# Side-chain changes in a minibinder against a Falsiroseomonas cupin protein

The target was a cupin domain-containing protein from Falsiroseomonas, possibly a single domain of it.

Target sequence: MDRTAFEAALPRAGFTESVGQDLPAGDTTPEHSHNFDARLLILSGSLILESGGTRRSYGPGEVFEVPRDTPHAEIAGATGVSYIAGRRR

Starting minibinder: NGLSREHRRLLRHFEAMADSLLRRLQFMYEKAREEVRRKGYATREDEEEIERLEENIRITEDLLRRARRERDERRLRRLMEELIEIHDEFIQV

Folding the sequences together gives this model.
């Protein structure tokens, strides 16, 4: 998905906050949950999401969501990751 | 001595989250400073961001030290709440 289209669609879906973030290679975030819905577009590199015993890798142009109150962990790929994250409270 | 299984599990999780948060904060801090160095000047917003990152690094390090010394599970849970507030500010998903 194109970055401009992704960012333009966020407000219509109720995602009122958005920010870009870069993570270095192999950076990890341990299992946690949050009280907002998150929607991400991967710009470069990859991010591995672990949730509910399932592990999925996301690369450039891919979009995914993590609903509120969903335990998950993240791992940046071997070259790091860059993404846009939208938040819906 | 004598810390419950629940307390030890909570502390291990606290330590993992704090370590991850500190790595993220330090990465953001170094990138913000690198950008100022590259362009040769700092705006007011640049200075405020760098100061905010420095302060949250110090706060997170202090929370971690306090959690490691804590022997009361209820107080450890309150420290976890403080850590989570910082975590949610800087960890986007």
């Amino acid at each position: 998905m194109d970055r401009t289209a992704f960012e333009a669609a966020l407000p219509r879906a109720g995602f009122t906050e958005s920010v870009g973030q870069d993570l270095p290679a192999g950076d990890t975030t341990p299992e946690h949950s949050h009280n907002f819905d998150a929607r991400l577009l991967i710009l470069s590199g990859s991010l591995i999401l672990e949730s509910g015993g399932t592990r999925r890798s996301y690369g450039p142009g891919e979009v995914f969501e993590v609903p509120r109150d969903t335990p998950h962990a993240e791992i940046a790929g071997a070259t790091g990751v860059s993404y846009i994250a939208g938040r819906r409270r | 001595n004598g810390l419950s299984r629940e307390h030890r599990r909570l502390l291990r999780h606290f330590e993992a989250m704090a370590d991850s948060l500190l790595r993220r904060l330090q990465f953001m801090y170094e990138k913000a400073r690198e950008e100022v160095r590259r362009k040769g000047y700092a705006t007011r917003e640049d200075e405020e961001e760098i100061e905010r990152l420095e302060e949250n690094i110090r706060i997170t390090e202090d929370l971690l030290r306090r959690a490691r010394r804590e022997r009361d599970e209820r107080r450890l849970r309150r420290l976890m709440e403080e850590l989570i507030e910082i975590h949610d500010e800087f960890i986007q998903v």

All structures and binding changes described here were predicted by computation, not observed experimentally.

## Step 1: M28Y and V93L

M28Y in the binder's first helix and V93L at its C-terminus left predicted binding essentially unchanged, so the starting design remained the incumbent. Y28 replaced a marginal contact with target Q21 by a hydrogen bond to the D22 backbone. Like valine, L93 rested against target L40, V66 and E74, exchanging A38 for F64. This largely hydrophobic pocket appeared to accept either branched side chain.

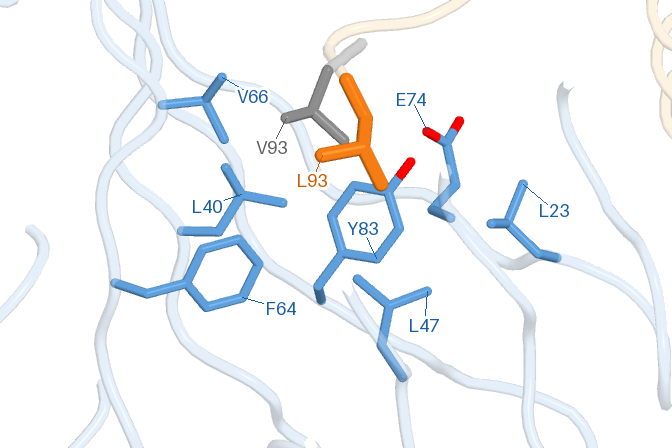
V93L, with the old side chain in gray, the new one in orange and target residues, including L40, F64 and V66, in blue. Only one of the repeated predictions is pictured each time, with dashes for its possible hydrogen bonds; the text counts only contacts that most of the models share.

## Step 2: Q92N

Q92N, in the binder's C-terminal tail, was computed to be neutral and was not kept. Glutamine had lain against target V19 and Q21, whereas the shorter amide touched V19 and hydrogen-bonded to Q21 and R87. Binder V93 gained some contacts and lost others, with no net benefit.

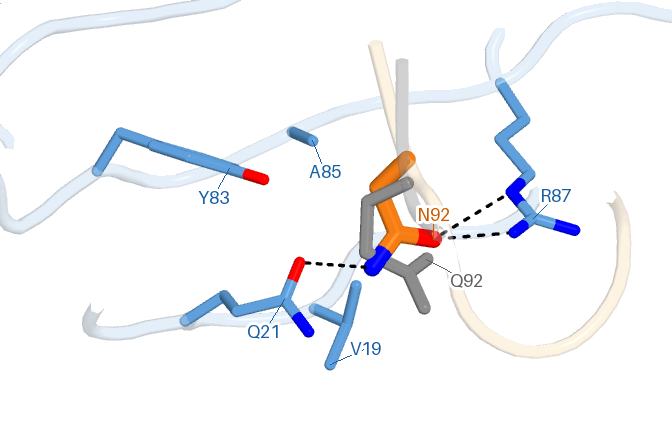
Q92N beside target V19, Q21 and R87.

## Step 3: R24M and Q92E

The calculation strongly disfavored R24M in helix 1 combined with Q92E. The variant could not be placed reliably on the target. In the incumbent, R24 formed a salt bridge with target D27 and hydrogen bonds to Q21 and T29, which methionine cannot reproduce. Either that loss or the new negative charge near target V19 could have been responsible.

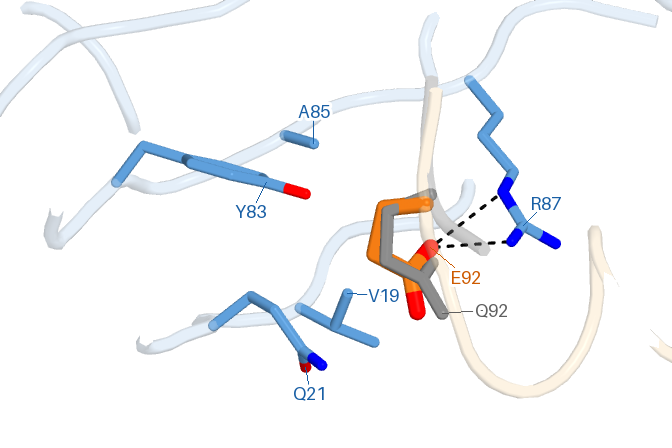
Q92E with target V19, Q21 and R87.

## Step 4: A16Y and F27L

With A16Y and F27L, both in helix 1, predicted binding was weaker. Y16 touched target P30 as alanine had, while L27 kept target P24 but lost D22. Hydrogen bonds to target T28 and Q21 also disappeared elsewhere. A flat ring may cover this surface better than leucine, although the bulkier residue at 16 could also have contributed.

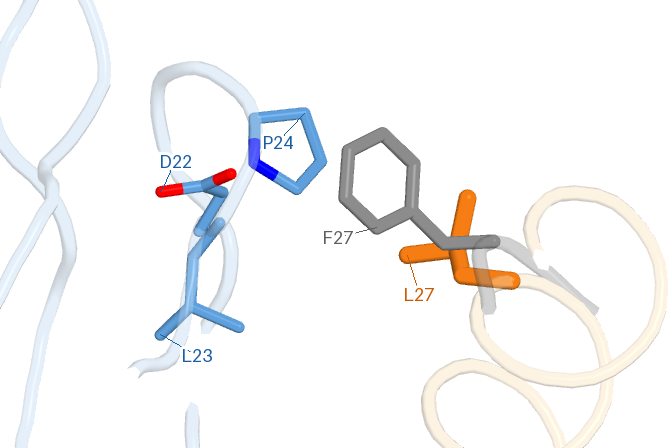
F27L beside target D22, L23 and P24.

## Step 5: H87I and V93N

H87I in helix 3 and V93N together had a large negative predicted effect. No dependable binding arrangement emerged. Binder H87 had contacted target H32, and V93 had sat among target A38, L40 and V66. Burying a polar amide there would plausibly be costly, but the two changes were not separated.

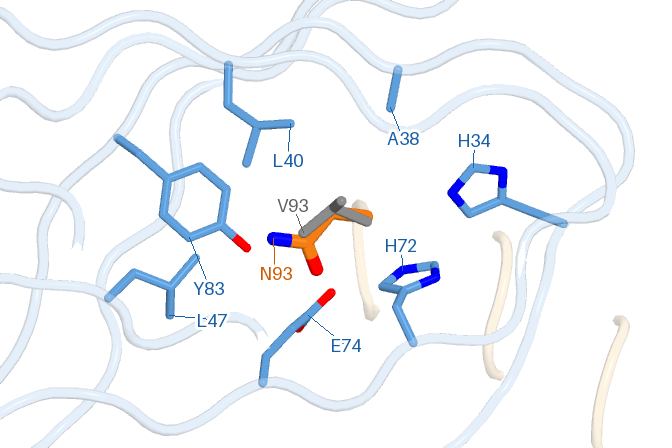
V93N with target A38, L40, E74 and Y83.

## Step 6: E61R and V93G

The pair E61R and V93G was expected to reduce affinity. Position 61, in helix 2, made no persistent target contact with either side chain. G93 hydrogen-bonded through its backbone to target H32 and H72 but had no side chain to fill the pocket, the likelier cause of the decline.

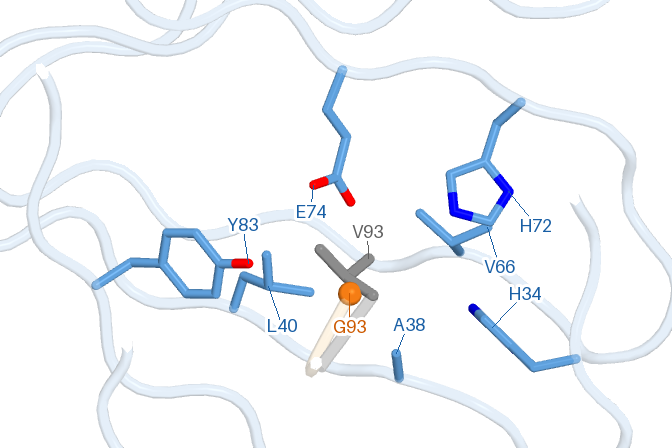
V93G with target A38, L40, V66 and H72.

## Step 7: I84K and I91V

Predicted binding was stronger with I84K in helix 3 and I91V in the tail, and this variant became the incumbent. Unlike isoleucine, K84 reached the target, donating a hydrogen bond to the S33 backbone. V91 only grazed the target, without the backbone hydrogen bond that I91 had made to target R87, while binder M17 gained contact with target H32. Neither change could be credited alone.

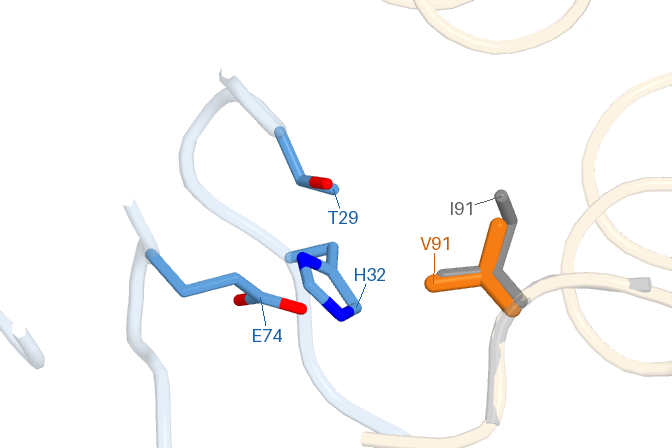
I91V near target T29, H32 and E74.

## Step 8: R24F

R24F alone was computed to be highly unfavorable. The model found no trustworthy placement for the binder. Phenylalanine offers neither a charge for target D27 nor hydrogen-bond donors for Q21 and T29, suggesting that this site needed arginine's polar end as well as its nonpolar stem.

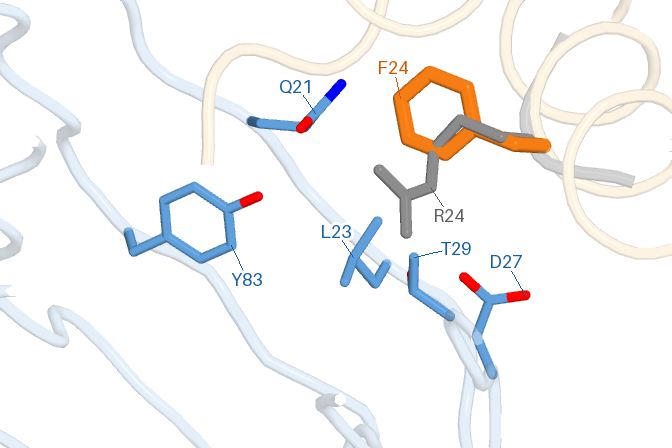
R24F, laid onto the earlier design's pose, with target Q21, L23, D27 and T29.

## Step 9: H13Y and Q92N

H13Y in helix 1 and Q92N were favored by the calculation, and both were carried forward. Y13 hydrogen-bonded to the backbone of target E31, which H13 had only brushed in the incumbent. N92 again bonded to target Q21 and R87, and the binder's E89 and V93 backbones gained bonds to target R87 and H72, respectively. The neutral result of Q92N in step 2 pointed toward tyrosine as the contributor, though the surrounding sequence differed.

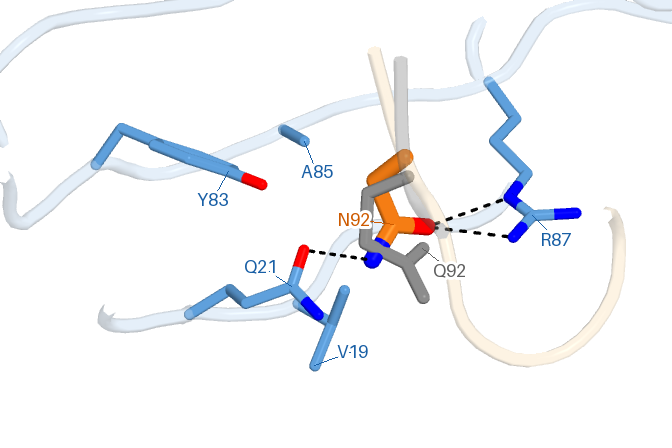
Q92N beside target Q21, A85 and R87.

## Step 10: M17W and N92Q

M17W in helix 1 with the reversion N92Q made predicted binding much weaker. W17 lay against target H32 instead of P30. Q92 still bonded to target Q21 and R87, but binder V93 lost target L47, H72 and Y83. Since the two amides had performed alike in step 2, the bulky tryptophan was the more probable cause.

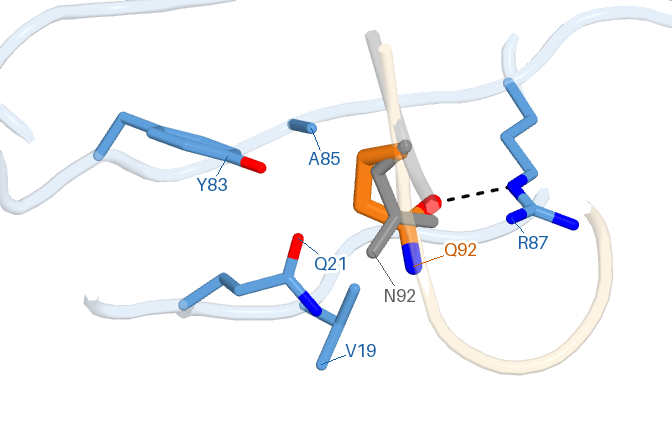
N92Q with target V19, Q21, A85 and R87.

## Step 11: F27H and V91Q

The predicted effect of F27H with V91Q was strongly negative. F27 had spanned target D22, L23 and P24, whereas the smaller, more polar histidine reached only P24. Q91 preserved the backbone bond to target R87 that V91 made in this incumbent. Reduced coverage at 27 offered one explanation, and added polarity at 91 another.

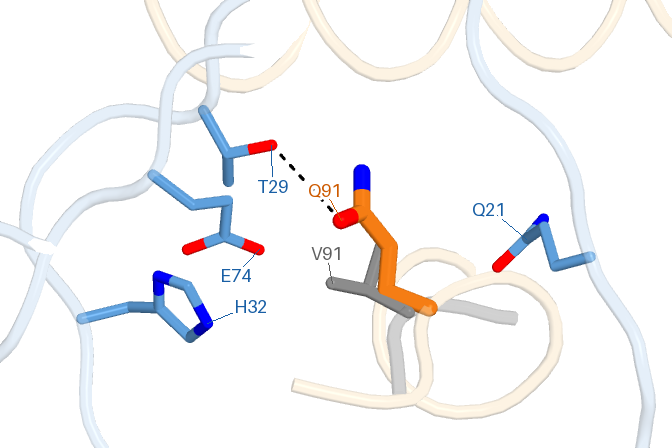
V91Q near target Q21, T29, H32 and E74.

## Step 12: S20T and F90D

S20T in helix 1 and F90D in helix 3 were expected to reduce affinity sharply. T20 kept the hydrogen bond to the target T28 backbone but leaned on T29 instead of P30. D90 lost the backbone bond to target Q21 and scarcely met target R87, forming no salt bridge. Replacing an aromatic ring with a charge may have unsettled the helix end, though threonine's share was unresolved.

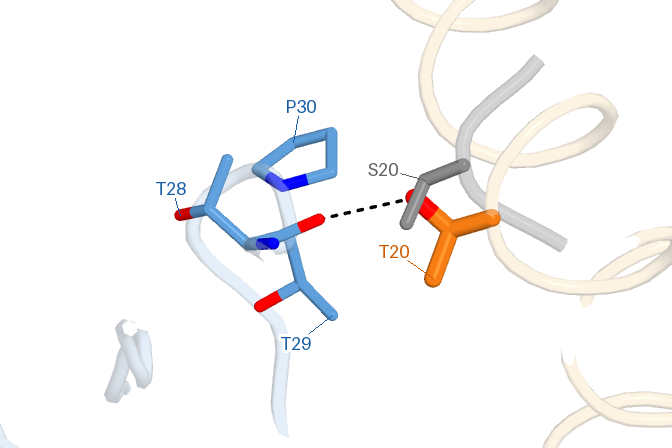
S20T beside target T28, T29 and P30.

## Step 13: H87W

H87W was expected to enhance affinity and entered the incumbent. Histidine had touched only target H32, while the larger indole extended across T29, P30 and H32. Binder A16 and M17 gained contacts on the same loop, and binder D88 bonded to target H34. The broader coverage apparently outweighed the loss of hydrogen bonds from binder R24 and V91.

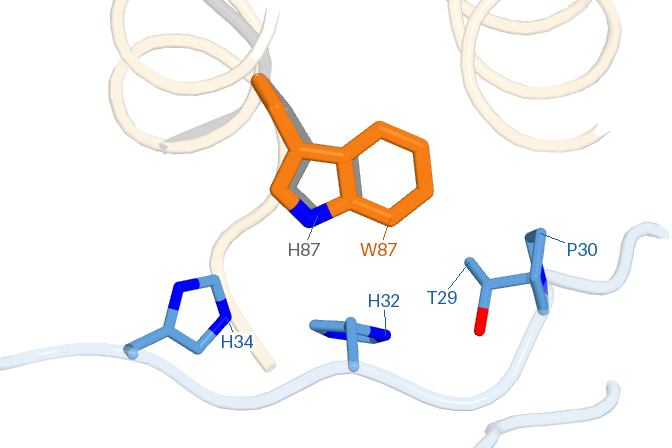
H87W with target T29, P30, H32 and H34.

## Step 14: R44E and K84I

R44E in helix 2 and the reversion K84I made little predicted difference, and the incumbent stood. Position 44 had no lasting target contact before or after. I84 gave up the hydrogen bond to target S33, which therefore seemed dispensable in this design.

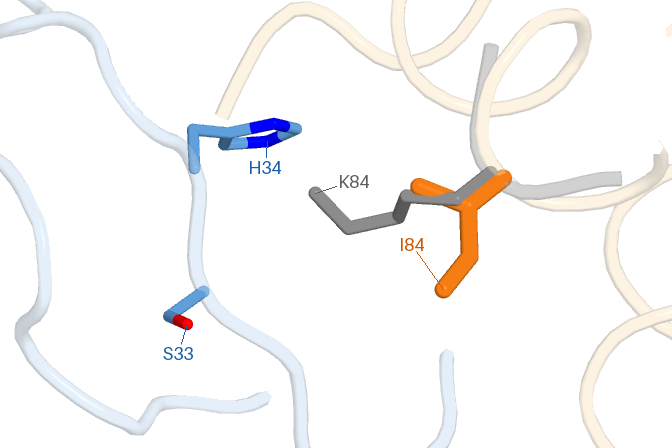
K84I near target S33 and H34.

## Step 15: N92L

N92L was neither favored nor disfavored by the calculation and was not adopted. Leucine traded hydrogen bonds to target Q21 and R87 for wider packing across V19, Q21, Y83 and A85. This strand surface, with both polar and nonpolar groups, seemed to suit either kind of contact.

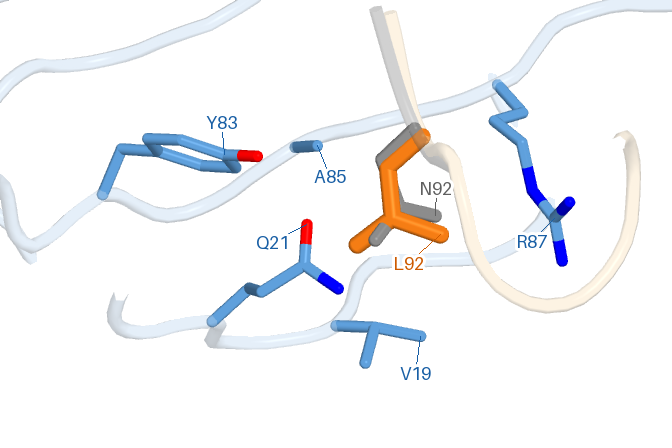
N92L with target V19, Q21, Y83 and A85.

## Step 16: A16Q and R24W

Predicted binding was far weaker after A16Q and R24W. Q16 retained little of alanine's contact with target P30. W24 touched target L23 and hydrogen-bonded to Q21, but the incumbent's salt bridges to target D27 and E74 were gone. This agreed with a need for positive charge at 24, although A16Q may have added to the loss.

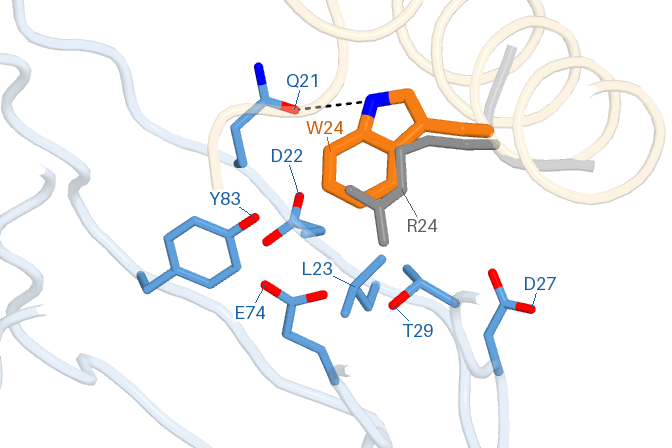
R24W among target Q21, L23, D27 and E74.

## Step 17: M17N and F27L

Combining M17N with F27L was computed to be very unfavorable. N17 kept target P30 but lost H32, and L27 kept target P24 but lost D22 and L23. Both changes thinned the packing of helix 1, a plausible cause that could not be assigned to either alone.

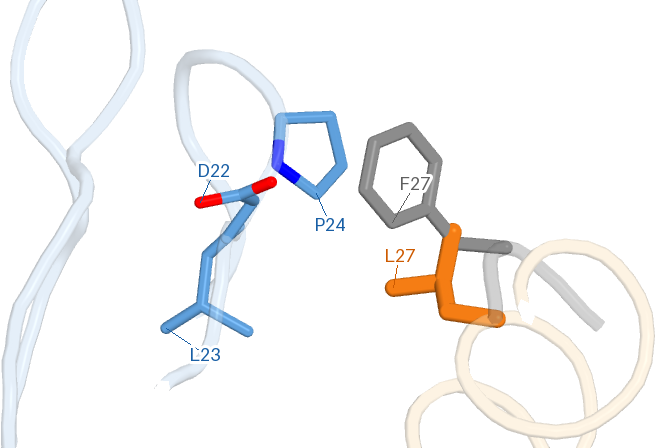
F27L with target D22, L23 and P24.

## Step 18: W87N

W87N had a strongly negative predicted effect. The small amide lost target T29 and P30 and only skimmed H32, while binder D88, V91 and V93 lost interactions with target H34. Together with step 13, this suggested that a large ring at 87 both covered the target loop and supported the neighboring tail.

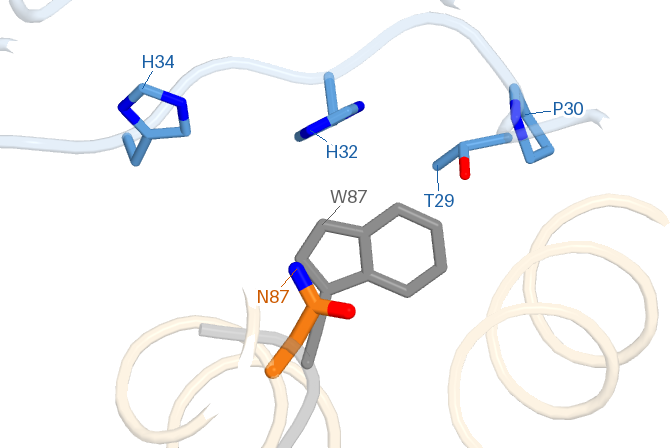
W87N with target T29, P30, H32 and H34.

## Final design and target preferences

The best design was the incumbent from step 13, carrying H13Y, I84K, H87W, I91V and Q92N. Its predicted binding was much stronger than that of the starting design, and its interface was modelled with confidence.

Final sequence: NGLSREHRRLLRYFEAMADSLLRRLQFMYEKAREEVRRKGYATREDEEEIERLEENIRITEDLLRRARRERDERRLRRLMEELKEIWDEFVNV

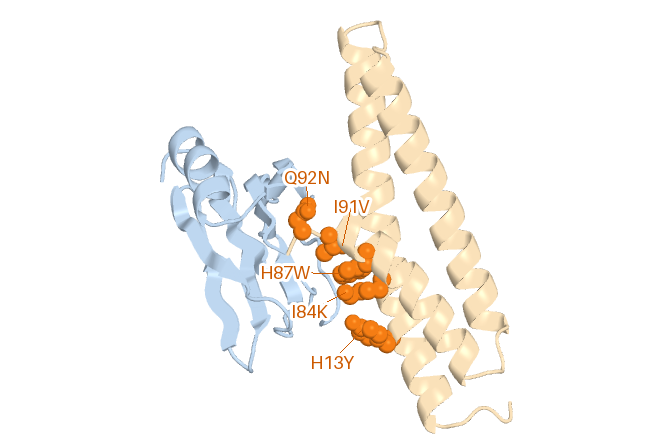
The final complex, with the target in pale blue, the binder in pale orange and side chains that differ from the start as orange spheres.

The predictions favored an interface carried by helix 1, the end of helix 3 and the tail. Single changes gave the clearest support to two binder residues: arginine at 24, paired with target D27 and E74, and tryptophan at 87, spread over target T29, P30 and H32.

Paired changes, with less certainty, favored phenylalanine at 27 against target D22 to P24, methionine at 17, a small alanine at 16 and tyrosine at 13 reaching the target E31 backbone. They also supported retaining binder S20, F90 and V91, with valine or leucine at 93 to fill the pocket around target L40. Binder position 92 accepted asparagine, glutamine or leucine, and position 84 appeared to accept lysine or isoleucine.

The calculations argued most directly against an uncharged, hydrophobic residue at 24 or a small polar one at 87. Variants with smaller side chains at 27, tryptophan or asparagine at 17, aspartate at 90, or glycine or asparagine at 93 were also disfavored, though each carried a second change.